Q: A lone tryptophan sits in the binding site of this target, a MaoC family dehydratase from Paraburkholderia.

The target is: MSTTMVMSSTTIHLAALVAQSRVIDAQAIRLYAELTADFNPVHVDEDFASKTPFGRTIAHGTLTLALIWQAFDVTFGGDVLAGAEADIRFVKPVLVDTRVTASGSRVAAGCDDIWRVEVVNDDGVVVISGTVRLAGHELTSRREADTEADTEAATEIDLPGGFAAGR

The starting 85-residue minibinder is: LSDELFDRARKAFSSKRPKGDSFRFVLFRIPLEDVEGVGPAARISDDGTVYKLFLVILGGKVYVAVAVFPDDDDDDDFFDDFFRF

Structure prediction before any mutation:
């Protein structure tokens, strides 16, 4: 329905996120549960999860979603996400020890800077889909300041993804 | 701080309700020192709309993502409960 399908392939390539991928393991889930105080047993209790249709624990949806935020941050840096608005569907659960990959592309030039985003699992199945609308900041500002670039690079190189970013 | 973030999110979305089963998020940059003022929190507005706050930490930057849950139109789908956090 969107006119994004008529955008030139060159425009789409210029506006693709740097994909972000990680294995969401039990430690990542446990740390995220502590950060969010969300200890629903479907995430943290293997015995409980073994009795659900999935058979194993699943990641919090927002833990998986964080790869999309990370993809924008890695691609553009700065405060790209400040004021961003997103519409997100959580399509399928992510079982523990699953690799997930976030990616996205700009929907159309001249719009409100809307991106189509998704996270897929290691079978290529979509687990999260949606759109992100940026607040109109410059999208190429990653080279805006050398000092900011140095800070950003050091963070990405050394810091574990911690709560929201994958390693 | 949370009350302010909930109010700003409510205003941002009041004219753009999510369709169907989509969750809507708005992200606010906050200083690192404000993190302890942002606990896991949820709010239900007078019209029944549910909002929740989530921290997002990216390379030394901290954001709060405010989630707006979709209208409870029709669904009590078992899978939605697993995905909602």
């Amino acid at each position: 329905m969107s006119t994004t399908m008529v955008m030139s392939s060159t425009t789409i390539h210029l506006a693709a996120l740097v994909a972000q991928s990680r294995v969401i393991d039990a430690q990542a889930i446990r740390l995220y549960a502590e950060l969010t105080a969300d200890f629903n047993p479907v995430h943290v209790d293997e015995d409980f999860a073994s009795k659900t249709p999935f058979g194993r624990t699943i990641a919090h949806g927002t833990l998986t979603l964080a790869l999309i935020w990370q993809a924008f941050d890695v691609t553009f840096g700065g405060d790209v996400l400040a004021g961003a608005e997103a519409d997100i569907r959580f399509v399928k659960p992510v079982l523990v020890d699953t690799r997930v990959t976030a990616s996205g592309s700009r929907v159309a030039a001249g719009c409100d800077d809307i991106w189509r985003v998704e996270v897929v699992n290691d079978d290529g199945v979509v687990v999260i889909s949606g759109t992100v609308r940026l607040a109109g900041h410059e999208l190429t500002s990653r080279r805006e300041a050398d000092t900011e670039a140095d800070t950003e690079a050091a963070t990405e190189i050394d810091l574990p993804g911690g709560f929201a970013a994958g390693r | 701080l949370s009350d302010e973030l909930f109010d700003r999110a409510r205003k941002a979305f009041s004219s753009k309700r999510p369709k169907g089963d989509s969750f809507r998020f708005v992200l606010f940059r906050i200083p690192l020192e404000d993190v302890e003022g942002v606990g896991p929190a949820a709010r239900i507005s007078d019209d029944g709309t549910v909002y929740k706050l989530f921290l997002v930490i990216l390379g030394g930057k901290v954001y709060v993502a405010v989630a707006v849950f979709p209208d409870d139109d029709d669904d009590d789908d078992f899978f939605d409960d697993f995905f909602r956090f």

How do they meet?

A: The binder's first strand pairs with the backbone of target residues Gly83, Ala84, Ala86 and Ile88, while binder side chains cover that tryptophan, Trp69. All structures and outcomes here are computed, not measured, with each effect inferred by comparing modelled interfaces.

Q: Is the binder with Y63K and F83Q predicted to be poorer than the start?

A: Yes, far poorer, with no reliable placement. Binder Tyr63 originally rests on target Leu81 and Ala82, and binder Phe83 on target Phe90 through Pro93. Polar replacements probably suit these patches badly, though either could be responsible.

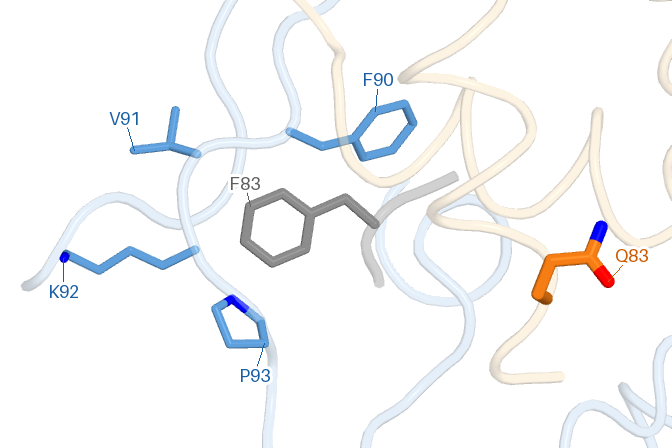
F83Q overlaid on the earlier pose by target Phe90 through Pro93, with the old side chain gray, the new orange and target residues blue. Dashes in these pictures mark polar contacts in a single prediction; a bond that most other predictions lack is treated as absent in the text.

Q: Are F78W and F82E favourable for binding?

A: They are predicted to be neutral, so the start stays. In the binder's third helix, Trp78 only grazes the target, while Glu82 gives up packing against target Val42, Thr52, Phe54 and Ile58. Binder Phe83 moves onto part of that patch, perhaps compensating.

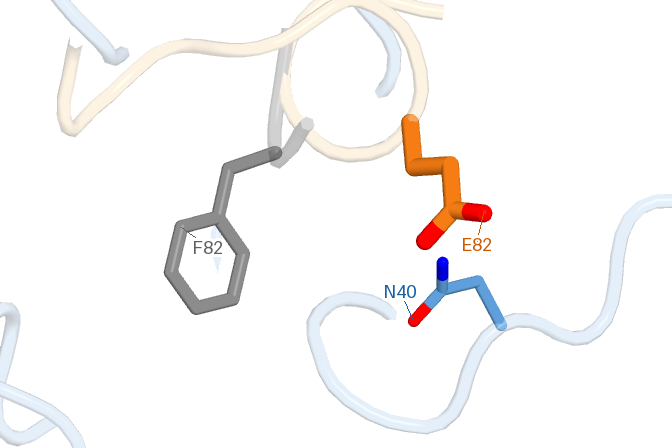
F82E near target Asn40, with the old binder overlaid on the new pose.

Q: Do L58V and V64A improve, impair or maintain binding?

A: They likely improve it, and both carry forward. On the binder's third strand, the shorter Val58 leaves target Trp69 but keeps Gln70 and Asp73. Binder position 64 has no steady contact either way. The pose shifts and binder Phe82 loses packing, so the contacts don't explain the gain.

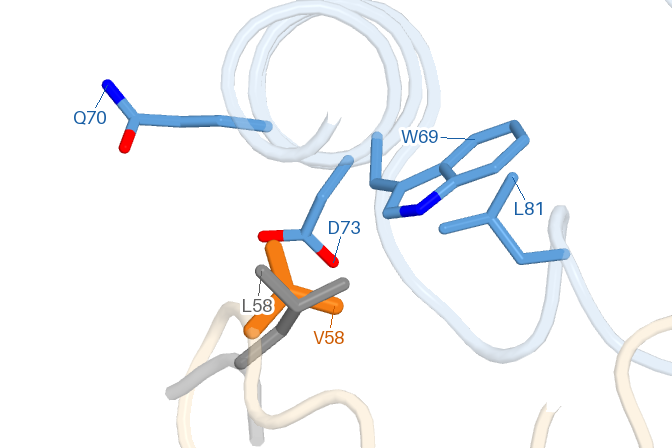
L58V by target Trp69, Gln70, Asp73 and Leu81, with the old binder overlaid on the new pose.

Q: Against this new best design so far, is binding lower or higher after F23Y and F54T?

A: Lower, in the prediction. Binder Tyr23 keeps the contacts with target Ile88 and Phe90, but binder Thr54 loses the old ring's packing on target Thr62. Shrinking that third-strand side chain may be the cost.

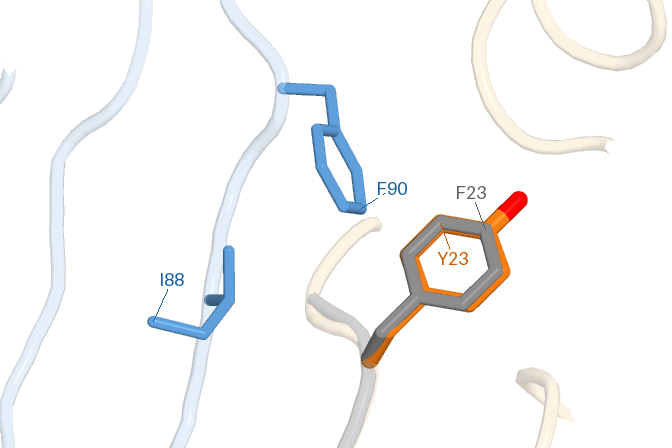
F23Y beside target Ile88 and Phe90.

Q: Does F23Y with K61R make a poorer binder?

A: No, an equivalent one is predicted, and neither is kept. Binder Tyr23 again holds its contacts. Binder Arg61, still positive, preserves the salt bridge to target Asp73 and adds a hydrogen bond to target Gly78's backbone.

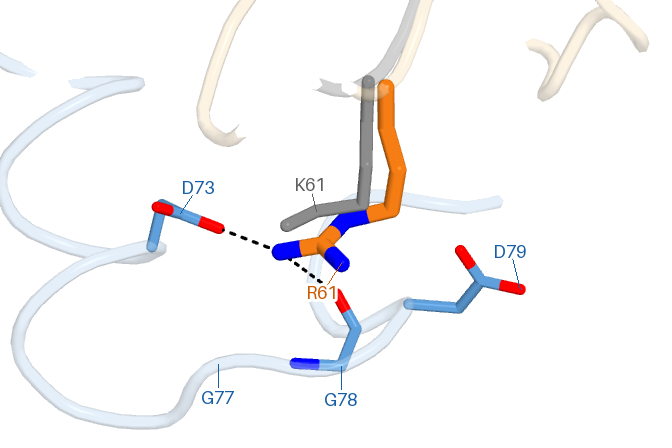
K61R with target Asp73, Gly77, Gly78 and Asp79.

Q: Would R24A with L27Y be favourable?

A: No, it is predicted to be highly unfavourable, leaving no dependable pose. Alanine cannot make binder Arg24's salt bridge to target Asp87. Binder Leu27 nestles against target Trp69 and Leu81, where tyrosine may be too bulky or polar.

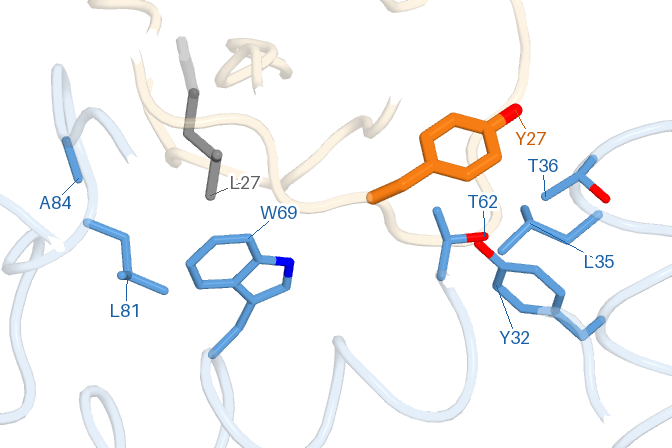
L27Y overlaid on the earlier pose, with target residues including Trp69, Leu81 and Ala84.

Q: What is the expected effect of R24E with D46L?

A: It likely impairs binding severely, and the placement becomes uncertain. Binder Glu24 would face target Asp87, plausibly turning attraction into repulsion. The binder's loop residue Asp46 has no steady contact to lose, though it could matter indirectly.

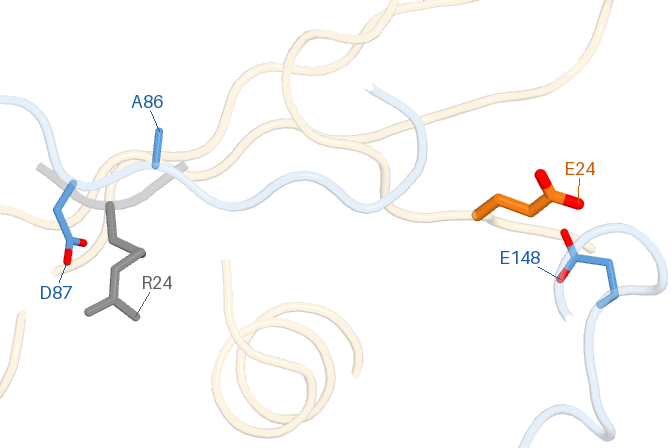
R24E overlaid on the earlier pose, near target Ala86 and Asp87.

Q: Is binding lower or higher after F25Y and P40A?

A: Much lower, as modelled. Binder Phe25 sits among target Thr62, Leu65, Ile88 and Phe90, and tyrosine loses Thr62 and Phe90. Its hydroxyl may fit poorly in this largely nonpolar pocket. Binder Ala40 also retains little of proline's contact with target Thr36.

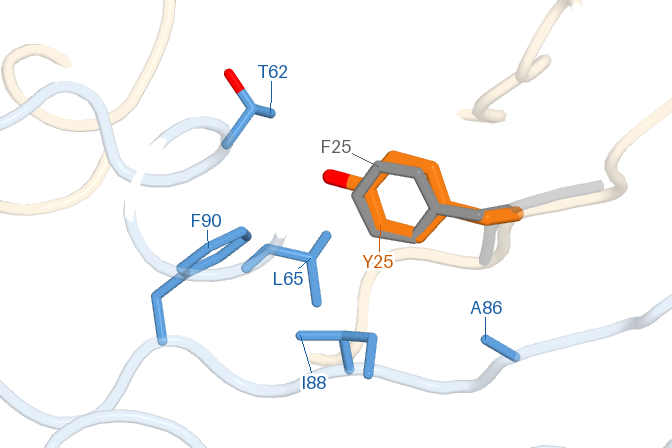
F25Y among target Thr62, Leu65, Ala86, Ile88 and Phe90.

Q: Is the R8K and K16R variant a poorer binder?

A: No, it is computed as equivalent and is set aside. Both mutations conserve charge. Binder position 8 stays off the target, and binder Arg16 avoids lysine's closeness to the positive target Arg133, without evident benefit.

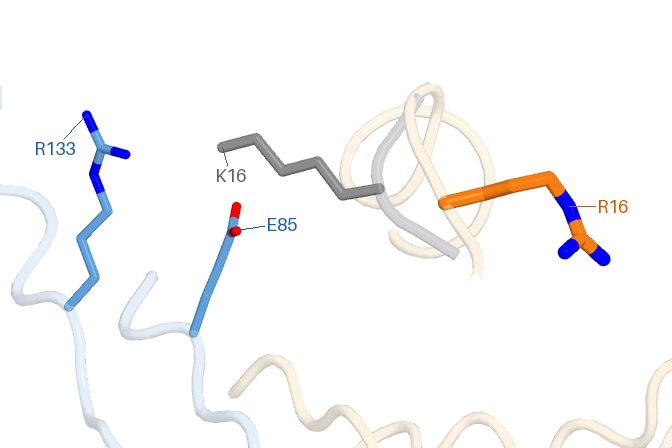
K16R with target Glu85 and Arg133.

Q: Are D21G and A42R favourable?

A: The prediction is neutral, so neither stays. Binder Asp21's salt bridge to target Arg89 disappears, but the backbone of binder Gly20 bonds to that arginine, possibly compensating. Binder position 42 makes no lasting contact.

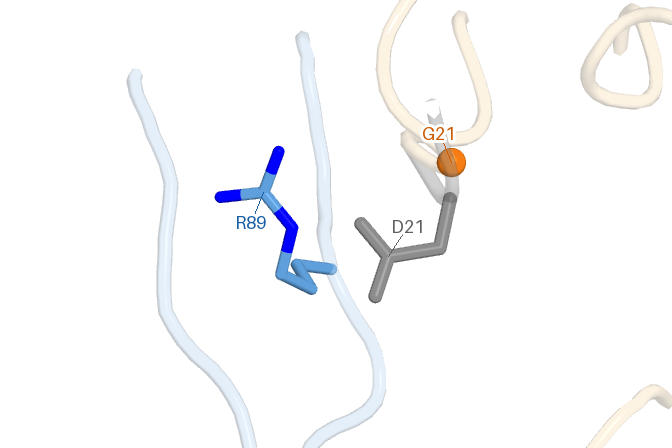
D21G near target Arg89.

Q: Do K61R and D81L improve, impair or maintain binding?

A: They likely maintain it and are dropped. Binder Arg61 switches its salt bridge from target Asp73 to Asp79, apparently an even trade. Binder position 81 merely brushes the target before and after.

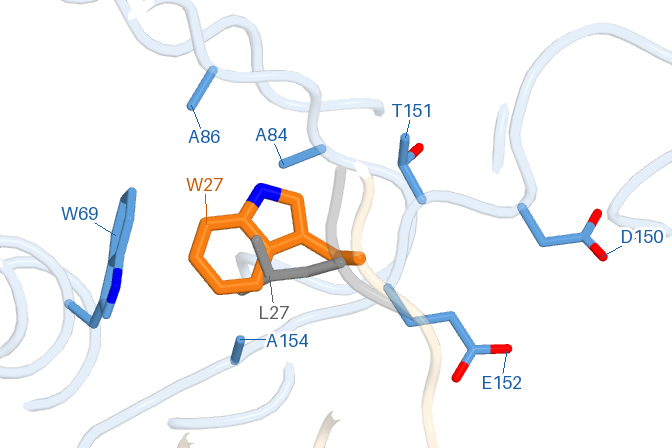
K61R beside target Asp73, Gly78 and Asp79.

Q: Is binding lower or higher after R10N and D81R?

A: Predicted binding is essentially the same, so neither is adopted. Binder position 10 has no steady partner, and binder position 81 loses only a faint touch on target Phe54.

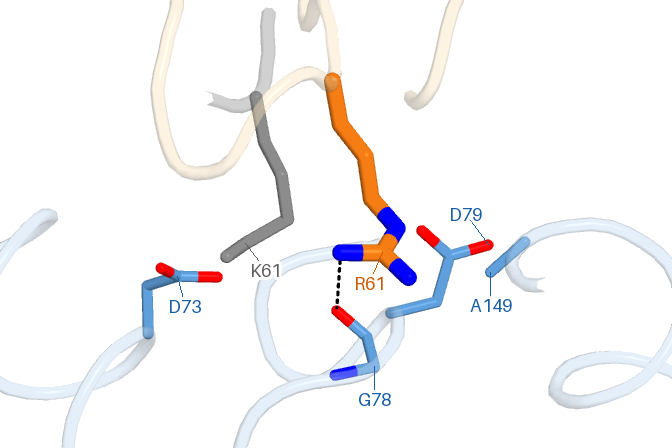
D81R with target Phe54.

Q: Do F23L and L27W make a poorer binder?

A: Yes, far poorer by prediction, with no trustworthy pose. This step removes binder Phe23's ring from target Phe90 and puts a large ring at binder position 27, beside target Trp69. Crowding there would also fit the L27Y result, but neither step isolates it.

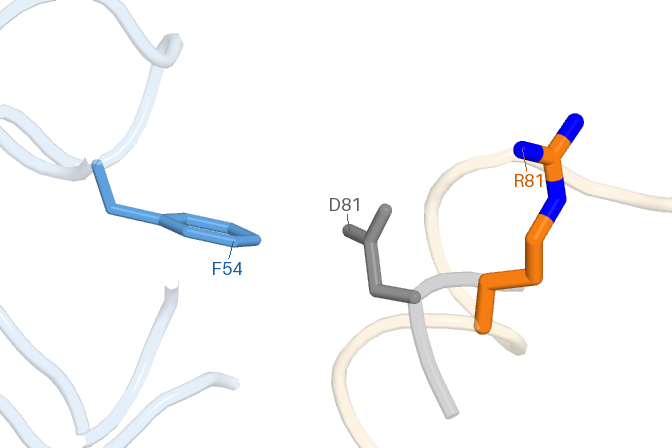
L27W with target residues including Trp69, Ala84 and Ala86.

Q: Is R24F with R29E favourable?

A: No, it is modelled as strongly unfavourable. Binder Phe24 still lies against target Asp87, without the salt bridge. Binder Glu29 replaces a bridge to target Asp79 with a like charge, and binder Lys61 loses its bridge to target Asp73. Charge reversal beside this acidic patch is a plausible cause.

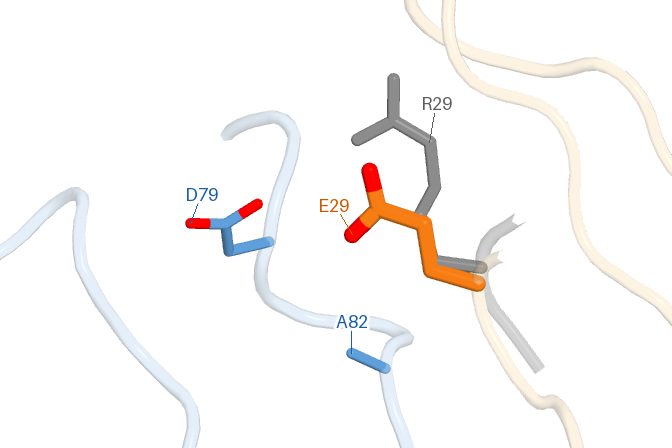
R29E near target Asp79 and Ala82.

Q: How should F23Y with P40I affect binding?

A: It likely impairs it. Both binder residues keep their partners, but the pose shifts and binder Phe25 loses target Phe90. Since F23Y is tolerated alongside K61R, the binder's loop may need the rigidity of Pro40.

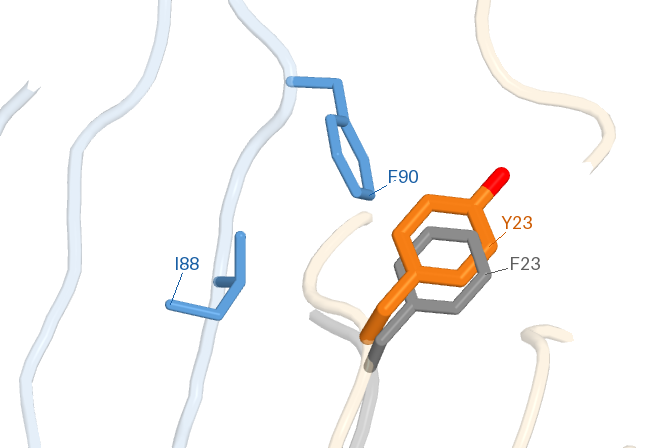
F23Y by target Ile88 and Phe90, with the old binder overlaid on the new pose.

Q: Is binding lower or higher after A12R and R24F?

A: It is predicted to be higher, and both carry forward. In the binder's first helix, Ala12 scarcely reaches target Glu85, whereas Arg12 forms a salt bridge with it and bonds to target Gly83's backbone. Binder Phe24 gives up the bridge to target Asp87 but still packs there, and binder Ser22 adds a hydrogen bond to that aspartate. Either mutation may contribute, and the result points to R29E as the earlier liability.

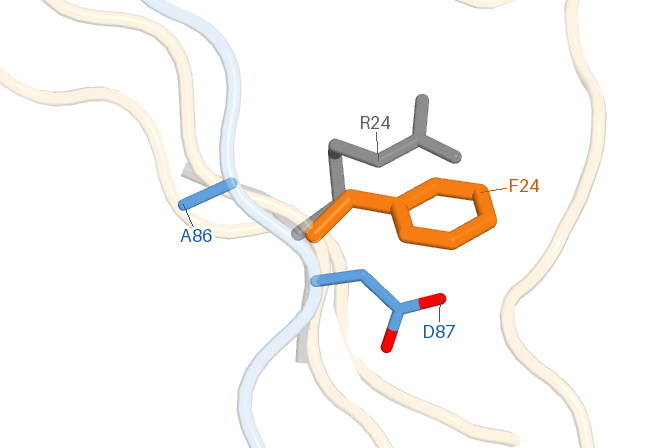
R24F beside target Ala86 and Asp87.

Q: Is the F23Y and F82E variant poorer than the best design so far?

A: No, it is predicted to be equivalent and is not kept. Binder Tyr23 preserves the old contacts. Binder position 82, previously without a steady partner, now bonds to target Asn40 and touches target Val42, with no net gain.

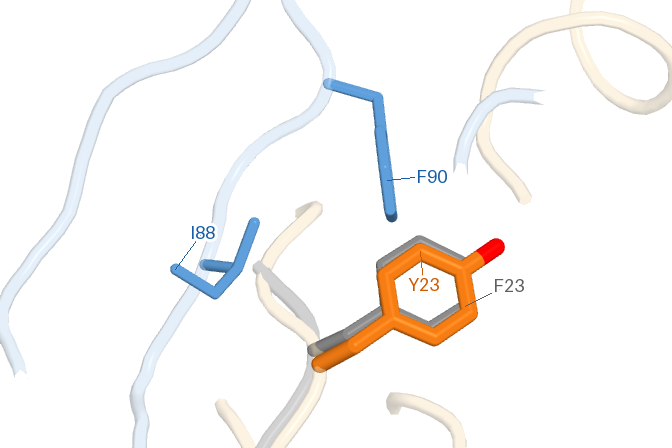
F23Y with target Ile88 and Phe90.

Q: Which design is best overall?

A: The one carrying A12R, R24F, L58V and V64A, which has a confidently modelled interface and is predicted to bind far better than the start.

Its sequence is: LSDELFDRARKRFSSKRPKGDSFFFVLFRIPLEDVEGVGPAARISDDGTVYKLFLVIVGGKVYAAVAVFPDDDDDDDFFDDFFRF

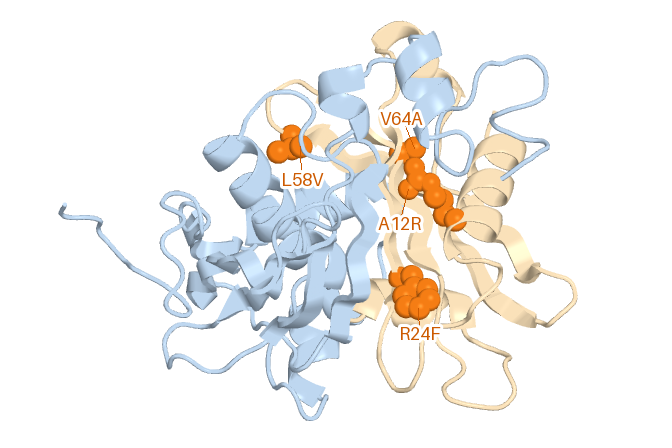
The final complex, with the target pale blue, the binder pale orange and the mutated side chains as orange spheres.

Q: What does this target want from a binder?

A: The predictions favour a paired strand with hydrophobic side chains: binder Phe23 on target Phe90, binder Phe25 against target Leu65 and Ile88, and binder Leu27 against target Trp69 and Leu81. Around it, they favour positive binder residues at 12, 29 and 61, facing target Glu85, Asp79 and Asp73 respectively. Binder position 23 can accept tyrosine, 24 phenylalanine and 58 valine.

Because the mutations come in pairs, individual blame is tentative. Still, the predictions favour keeping the binder's Pro40, Phe54 and Tyr63, and avoiding large rings at 27, a hydroxyl at 25 and negative charge at 24 or 29.